# A minibinder against a bacterial antibiotic biosynthesis monooxygenase

An arginine projected from a helix of the target, a bacterial antibiotic biosynthesis monooxygenase, into a site it shared with nonpolar side chains and a proline-bearing loop. Variants of a 93-residue minibinder were compared at this site. All structures and binding outcomes described here were computed predictions, not measurements.

Target sequence: MIHEIAEIDIIPGHEAEFEAAVAEAASRFRSARGCRSLALNRSVEHPRKYRLVVGWDTIEDHMVHFRESEAFQVWRGLVGPHFASPPQVEHVETVLEAFSQ

Starting binder: GMLRRLERLLARYARRLMQSDDPELRRVAREFLRALNRLMANLGSRRAHEEIKRMMEKLIRVFMKWPDLEIYDLVEVAEFVADNIPRLAREEQ

Predicted structure:
Amino acid sequence: MIHEIAEIDIIPGHEAEFEAAVAEAASRFRSARGCRSLALNRSVEHPRKYRLVVGWDTIEDHMVHFRESEAFQVWRGLVGPHFASPPQVEHVETVLEAFSQ
Amino acid sequence: GMLRRLERLLARYARRLMQSDDPELRRVAREFLRALNRLMANLGSRRAHEEIKRMMEKLIRVFMKWPDLEIYDLVEVAEFVADNIPRLAREEQ
Repeated sequence: MIHEIAEIDIIPGHEAEFEAAVAEAASRFRSARGCRSLALNRSVEHPRKYRLVVGWDTIEDHMVHFRESEAFQVWRGLVGPHFASPPQVEHVETVLEAFSQ
Repeated sequence: GMLRRLERLLARYARRLMQSDDPELRRVAREFLRALNRLMANLGSRRAHEEIKRMMEKLIRVFMKWPDLEIYDLVEVAEFVADNIPRLAREEQ
């Protein structure tokens, strides 16, 4: 399992609408092939900067299957209008899970 | 493999952008397609790798002037391919 981390800058004033759009799209991620989790984090230091954290079974599930799906078109339509710039995306794997509290 | 599927996706995005009313966007999309074709013709080519990275930088500059959902999609996939060429090429063959 890997995690997509998308860093998203939001147009000033669009924060609440963006958060609502992610909430509305959440079920489309839940039903997407290989998707295991979805969380939206907002930066404390920079309130218009967000990180969308999505658990995927494989990078292909995100970069190919999701992008080819109708769910991606819905996602893009809901959240795209709020982006101030292109999201910066990387995929990470957990190499150490030292503890969990 | 995954690179061939991503290539088809990138080509689809770029072709949609070639229908833009903006001549700079059409030009950049066309240049990107040529760079993509050169990459696919020789996955080990250092020049092809550098060309795709250069084209991605150009796409970002265009995007910052005219935010468009189709440019976002193209840039995200292009960045992934550009950053992972050695791995994707190995997996393809």

The arginine, target R67, lay against binder helices 1 and 4. Helix 1 also covered target M63 and V64, while helix 4 reached the target's F83–P87 loop and nearby strand. Each swap was made in the parent sequence, meaning the best design up to that point.

## Helix 4 and the target loop

For the E76V variant, predicted affinity rose relative to the parent sequence. The binder's glutamate had formed a salt bridge with target R67, but also sat near the like charge of target E4. Valine kept the packing against target R67 and V89 and added P87, while binder V75 met target P86. Nonpolar contact and relief from repulsion probably outweighed the lost bridge, and the swap was kept.

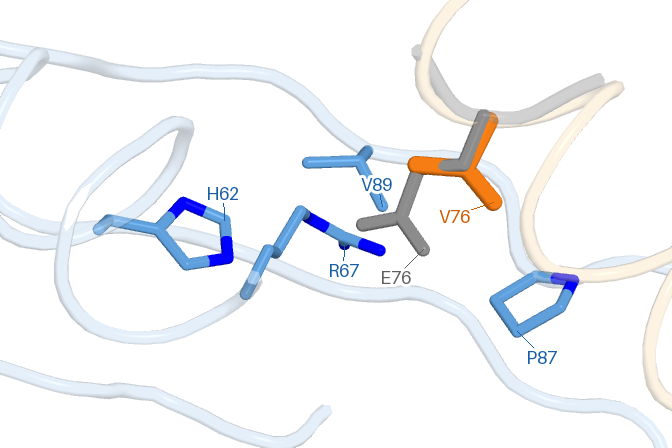
E76V beside target H62, R67, P87 and V89, with the old side chain gray, the new one orange and target residues blue. Dashes in these pictures mark polar contacts in a single prediction; the description keeps to bonds found in a majority of the models.

Scoring L69P suggested essentially unchanged binding. Proline rested against target R76 and G80, as leucine had. Although proline often disrupts helices, it seemed tolerable this early in helix 4. The parent sequence retained leucine.

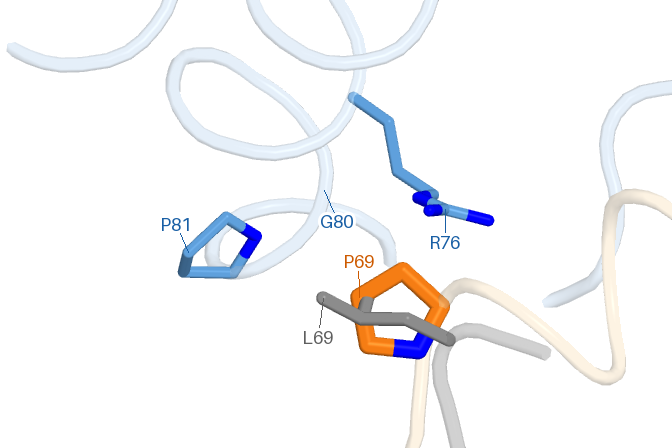
L69P with target R76, G80 and P81.

The binder bearing Y72W far outperformed the parent sequence in the predictions. Tyrosine had lain against target F83, S85 and P86 and hydrogen-bonded to the F83 backbone. Tryptophan gave up that bond but also covered target A84, suggesting that a broader ring suited the loop. Binder M64 replaced V75 against target P86, and target R76 lost both a repulsive neighbor, binder R16, and a salt bridge to binder E70. W72 was carried forward.

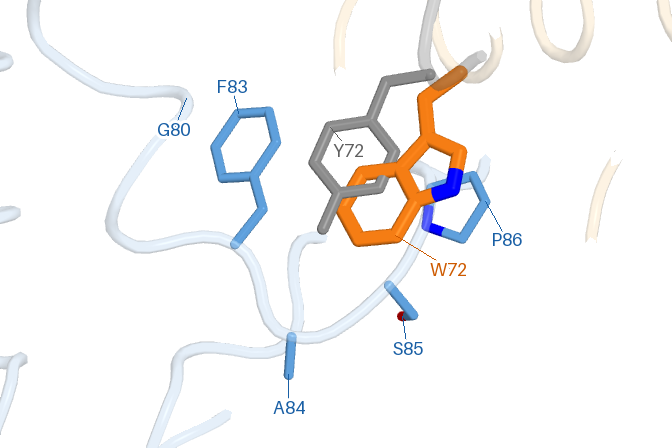
Y72W with target G80, F83, A84, S85 and P86.

Binding was modelled for D73H, which hurt it severely. The binder's aspartate had touched target F72 and formed a salt bridge with target R76. With histidine, the binder could not be placed reliably, so loss of the charge pair was a plausible cause that no new contacts could confirm.

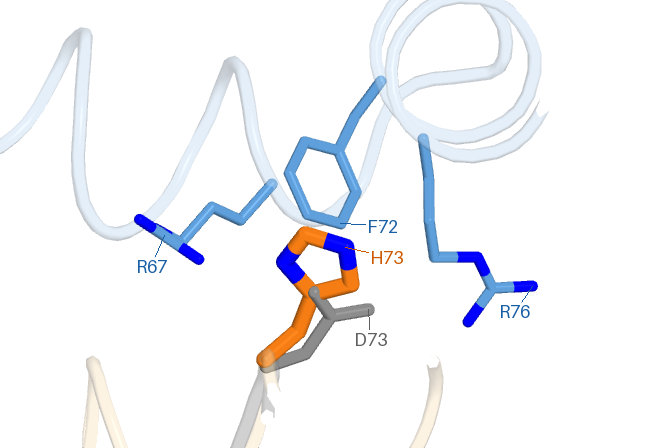
D73H with target R67, F72 and R76.

Judged against the parent sequence, E79Y conferred greatly diminished predicted binding. Glutamate had only grazed target Q88, and tyrosine found no consistent partner. Binder F63 replaced M64 against target P86, but these small changes did not explain so large a loss.

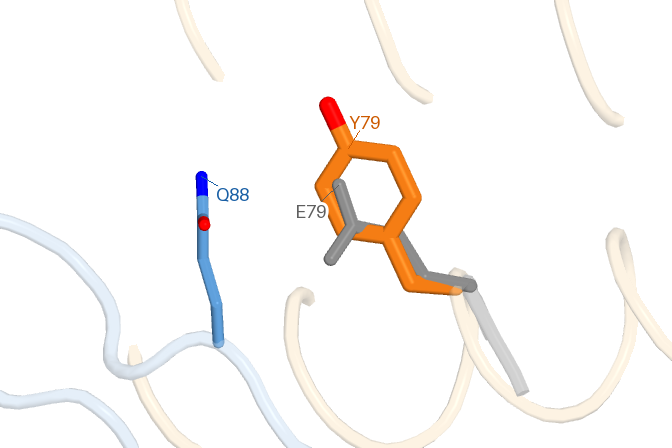
E79Y with target Q88.

After W72F, the binder was expected to hold the target more loosely than the parent sequence did. Phenylalanine still met target F83, S85 and P86 but no longer reached A84, although binder V75 regained target P86. As with tyrosine, the smaller ring appeared to cover the loop less well.

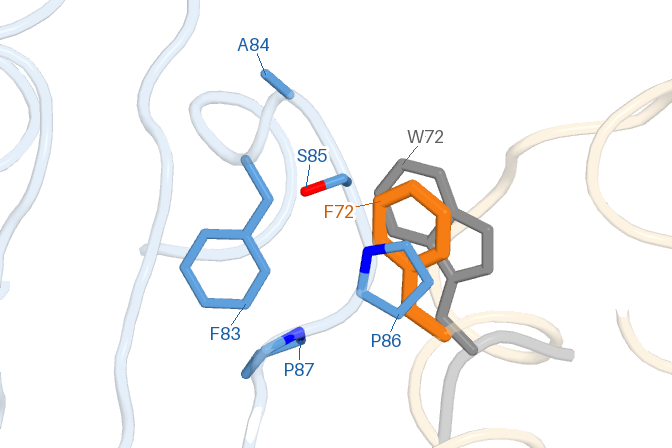
W72F with the target loop from F83 to P87.

For the E79A variant, computed affinity fell below that of the parent sequence. The glancing contact with target Q88 disappeared, binder W72 lost target A84, and binder F63 replaced M64 on target P86. The cost may therefore have arisen indirectly, at the loop.

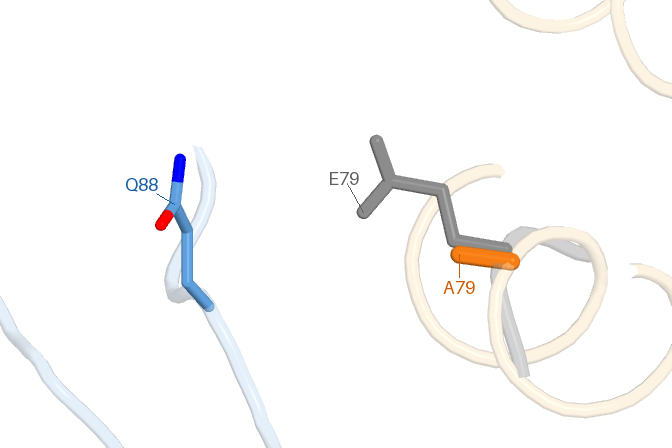
E79A with target Q88.

## Helix 1 and the margins of the interface

Scoring H49Y suggested much poorer binding. Neither residue at this helix 3 position made a lasting target contact. Elsewhere, binder W72 lost target A84, binder V75 replaced M64 on target P86, and binder R16 and E70 returned to target R76. How the swap produced these shifts was unclear.

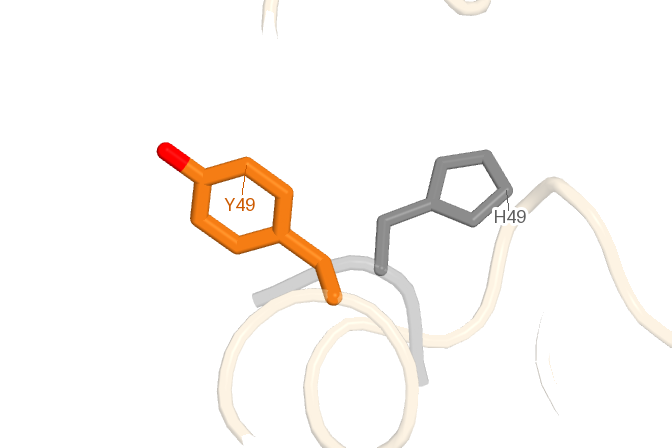
H49Y, with the old binder laid onto the new pose and no target residue close enough to draw.

The binder bearing L6K was predicted to fall far short of the parent sequence. Leucine in helix 1 had nestled against target M63 and V64. Lysine kept M63 and hydrogen-bonded to its backbone, but lost V64 and brought a positive charge near target R67. That arginine gained a salt bridge to binder D73 and lost contact with binder V76. A cation seemed ill suited to this nonpolar patch.

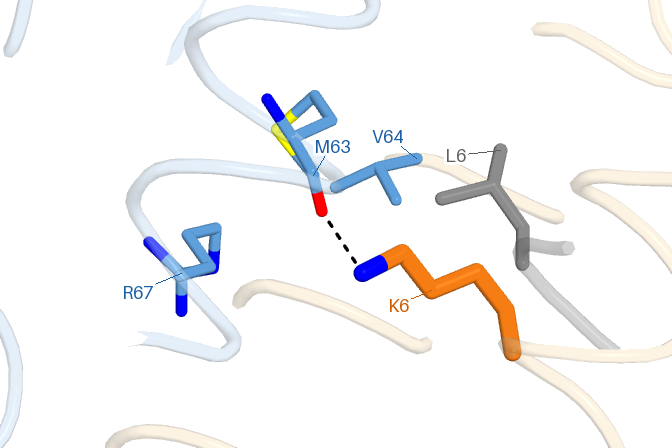
L6K with target M63, V64 and R67.

Binding was computed for D83R, which weakened it sharply. The aspartate in helix 4 had no regular target partner, and arginine merely brushed target V89. Binder V75 gained target P86 while binder W72 lost target A84, but the contacts left the size of the penalty unexplained.

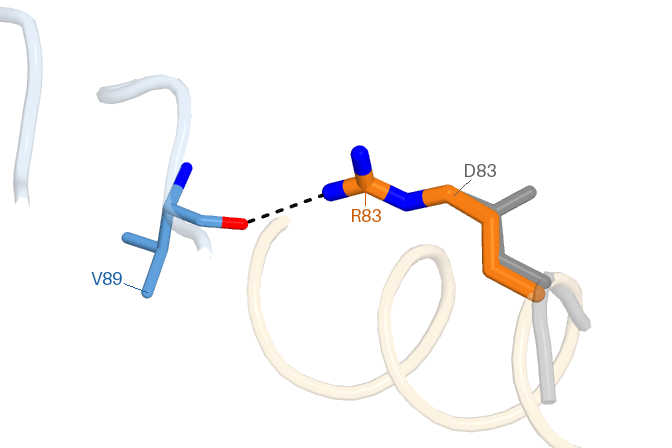
D83R with target V89.

Compared with the parent sequence, E79K conferred diminished binding in the model. Lysine skimmed target Q88 just as glutamate had, with no other change in contacts. Aromatic, small and basic replacements had now all fared worse, perhaps reflecting a role for the acid within the binder itself.

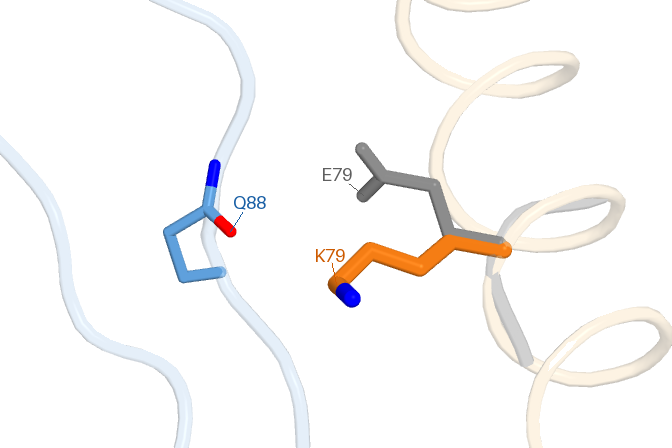
E79K with target Q88.

After L9R, the binder was predicted to grip the target more tightly than the parent sequence did. In that parent, this helix 1 leucine made only marginal contact with target M63, R67 and E68. Arginine lay against target R67 and hydrogen-bonded to its backbone, although binder L69 lost target R76. The longer reach and hydrogen bond probably compensated for bringing two arginines together. R9 joined the parent sequence.

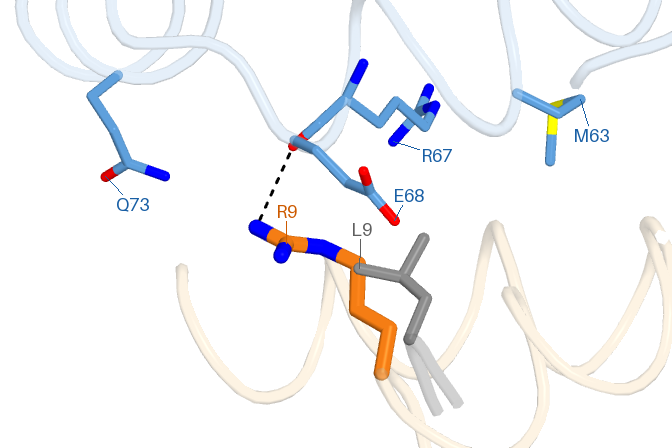
L9R with target M63, R67, E68 and Q73.

For the H49Q variant, predicted affinity dropped steeply from that of the new parent. Glutamine, like histidine, had no stable contact with the target. Binder L6 lost target M63, and binder L69 regained target R76. The cost of both replacements hinted that H49 supported the binder's own structure, though the contacts did not establish this.

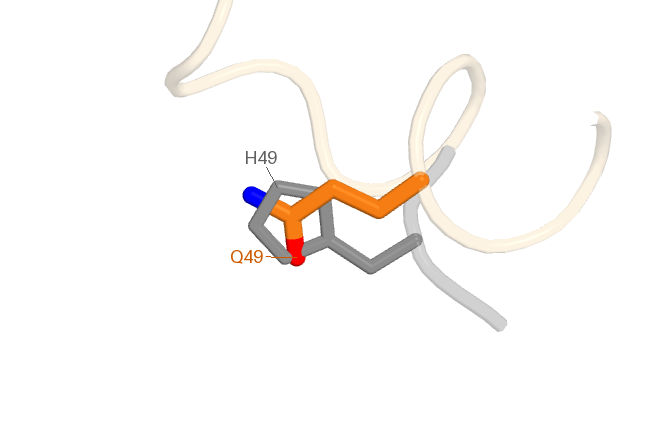
H49Q, with no target residue near enough to be shown.

## The patch around target I59, M63 and H91

Scoring F80W pointed to far weaker binding. Phenylalanine in helix 4 had spanned target I59, M63 and H91. The pose shifted, placing tryptophan against target F83, S85 and P86 instead. Binder M2 and R5 lost target V64, and binder L6 lost target M63. The larger ring apparently did not fit the original patch.

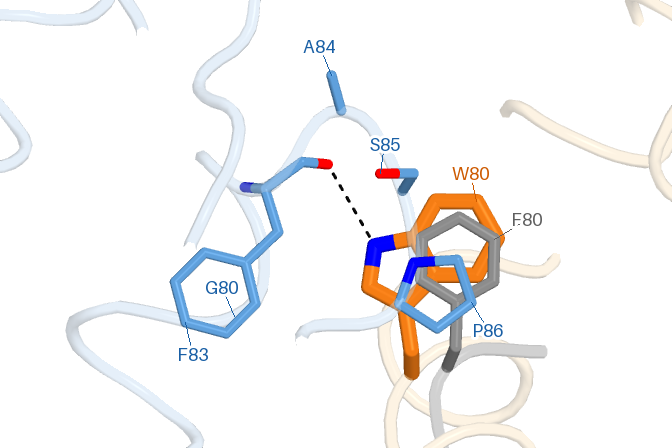
F80W with target G80, F83, A84, S85 and P86, the old binder laid onto the new pose.

The binder bearing F80L greatly underperformed the parent sequence in the model. Leucine retained target M63 but reached neither I59 nor H91, and binder M2 lost target V64. Together with the tryptophan result, this suggested a patch matched to the size and flat shape of phenylalanine.

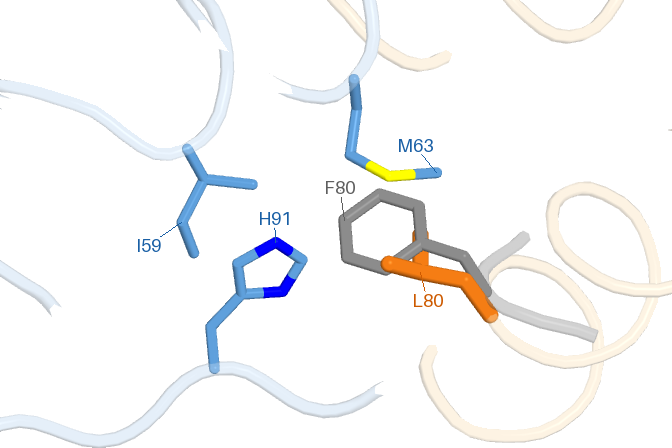
F80L with target I59, M63 and H91.

## Around target R67 and out on helix 3

Binding was evaluated for R9E, which was predicted to impair it. The binder arginine's packing and backbone hydrogen bond with target R67 vanished, glutamate found no lasting partner, and the binder adopted a different pose. A carboxylate could not donate that hydrogen bond and may also have been repelled by target E68.

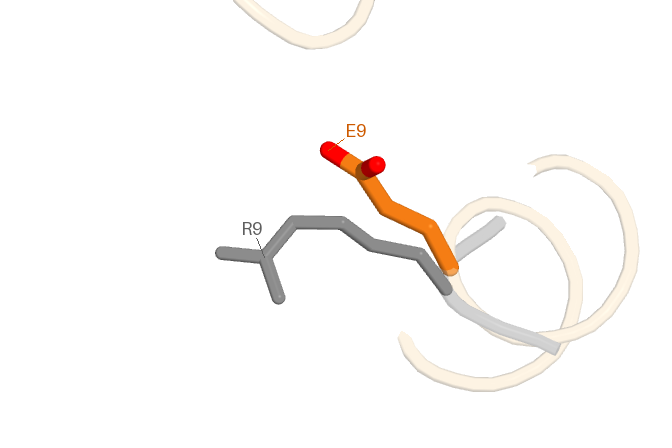
R9E, with the old binder superposed on the new pose and no target residue close enough to draw.

Judged against the parent sequence, V76T conferred much weaker predicted binding. Threonine kept target R67 and V89 but lost P87, while binder L69 regained target R76. Because threonine resembles valine in shape, its hydroxyl was the likely liability, consistent with valine's earlier advantage over glutamate.

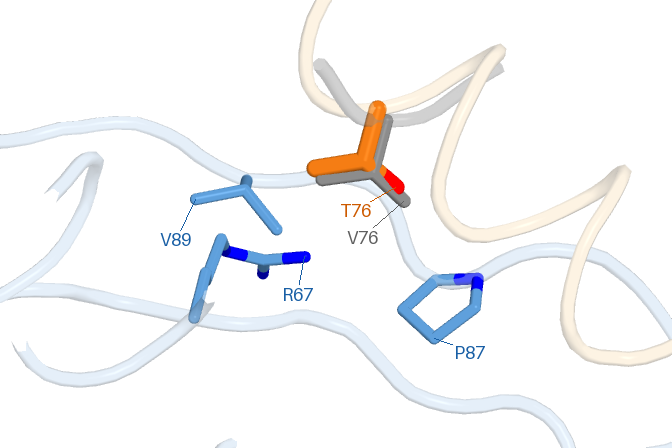
V76T with target R67, P87 and V89.

After R54A, the modelled binder held on about as tightly as the parent sequence did. Neither side chain at this helix 3 position engaged the target consistently, and the swap was not carried forward.

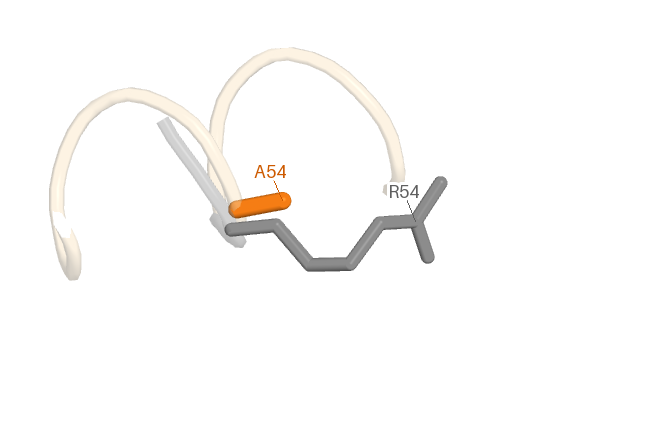
R54A, with no target residue near enough to appear.

For the V77D variant, predicted affinity rose above that of the parent sequence. Valine in helix 4 had scarcely reached target M63 and R67, whereas aspartate formed a salt bridge with R67. Binder D73 gained a backbone hydrogen bond to the same arginine. Binder R9 paired with target E68 while coming near the like charge of R67, and binder L6 lost target V64. The new acid plausibly helped balance the clustered positive charges, and it was kept.

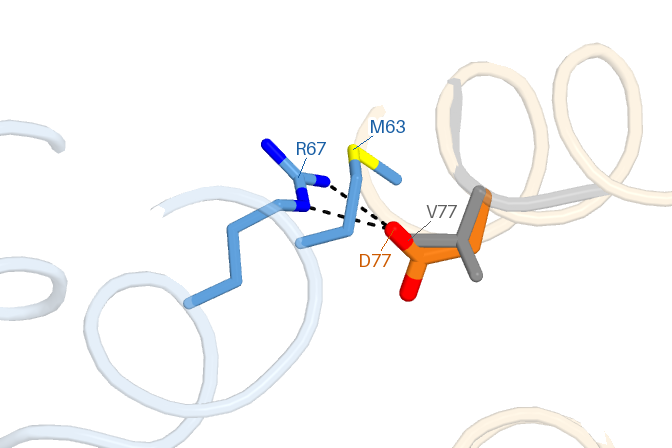
V77D with target M63 and R67.

## The assembled interface

The best design combined L9R/Y72W/E76V/V77D. It ranked far above the start in predicted binding, and its interface was modelled with confidence.

Final binder: GMLRRLERRLARYARRLMQSDDPELRRVAREFLRALNRLMANLGSRRAHEEIKRMMEKLIRVFMKWPDLEIWDLVVDAEFVADNIPRLAREEQ

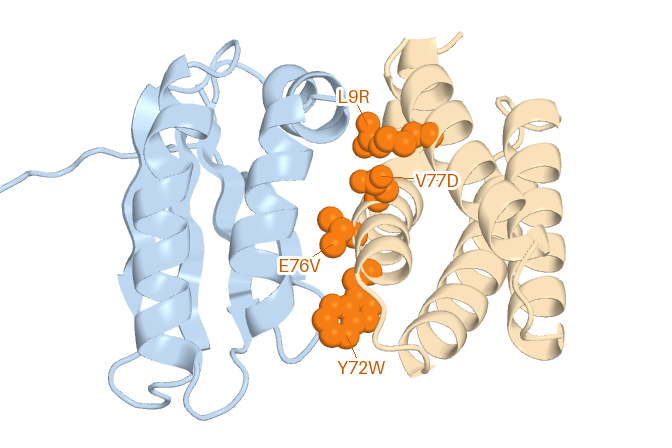
The final complex, with the target pale blue, the binder pale orange and side chains that differ from the start as orange spheres.

The predictions favored an interface carried largely by binder helix 4. Its packing positions called for tryptophan at 72 across the target loop, nonpolar valine at 76 against target P87 and V89, and phenylalanine at 80 against target I59, M63 and H91. Aspartates at binder 73 and 77 paired with target R76 and R67, respectively. On helix 1, arginine was preferred at 9, where it finally bonded to the target's M63 backbone and E68 side chain, and leucine was preferred to lysine at 6.

In the binder, the predictions argued against smaller rings at 72, histidine at 73, polar residues at 76, leucine or tryptophan at 80, and an acid at 9. They also favored leaving binder H49, E79 and D83 in place, even though these had little or no contact with the target.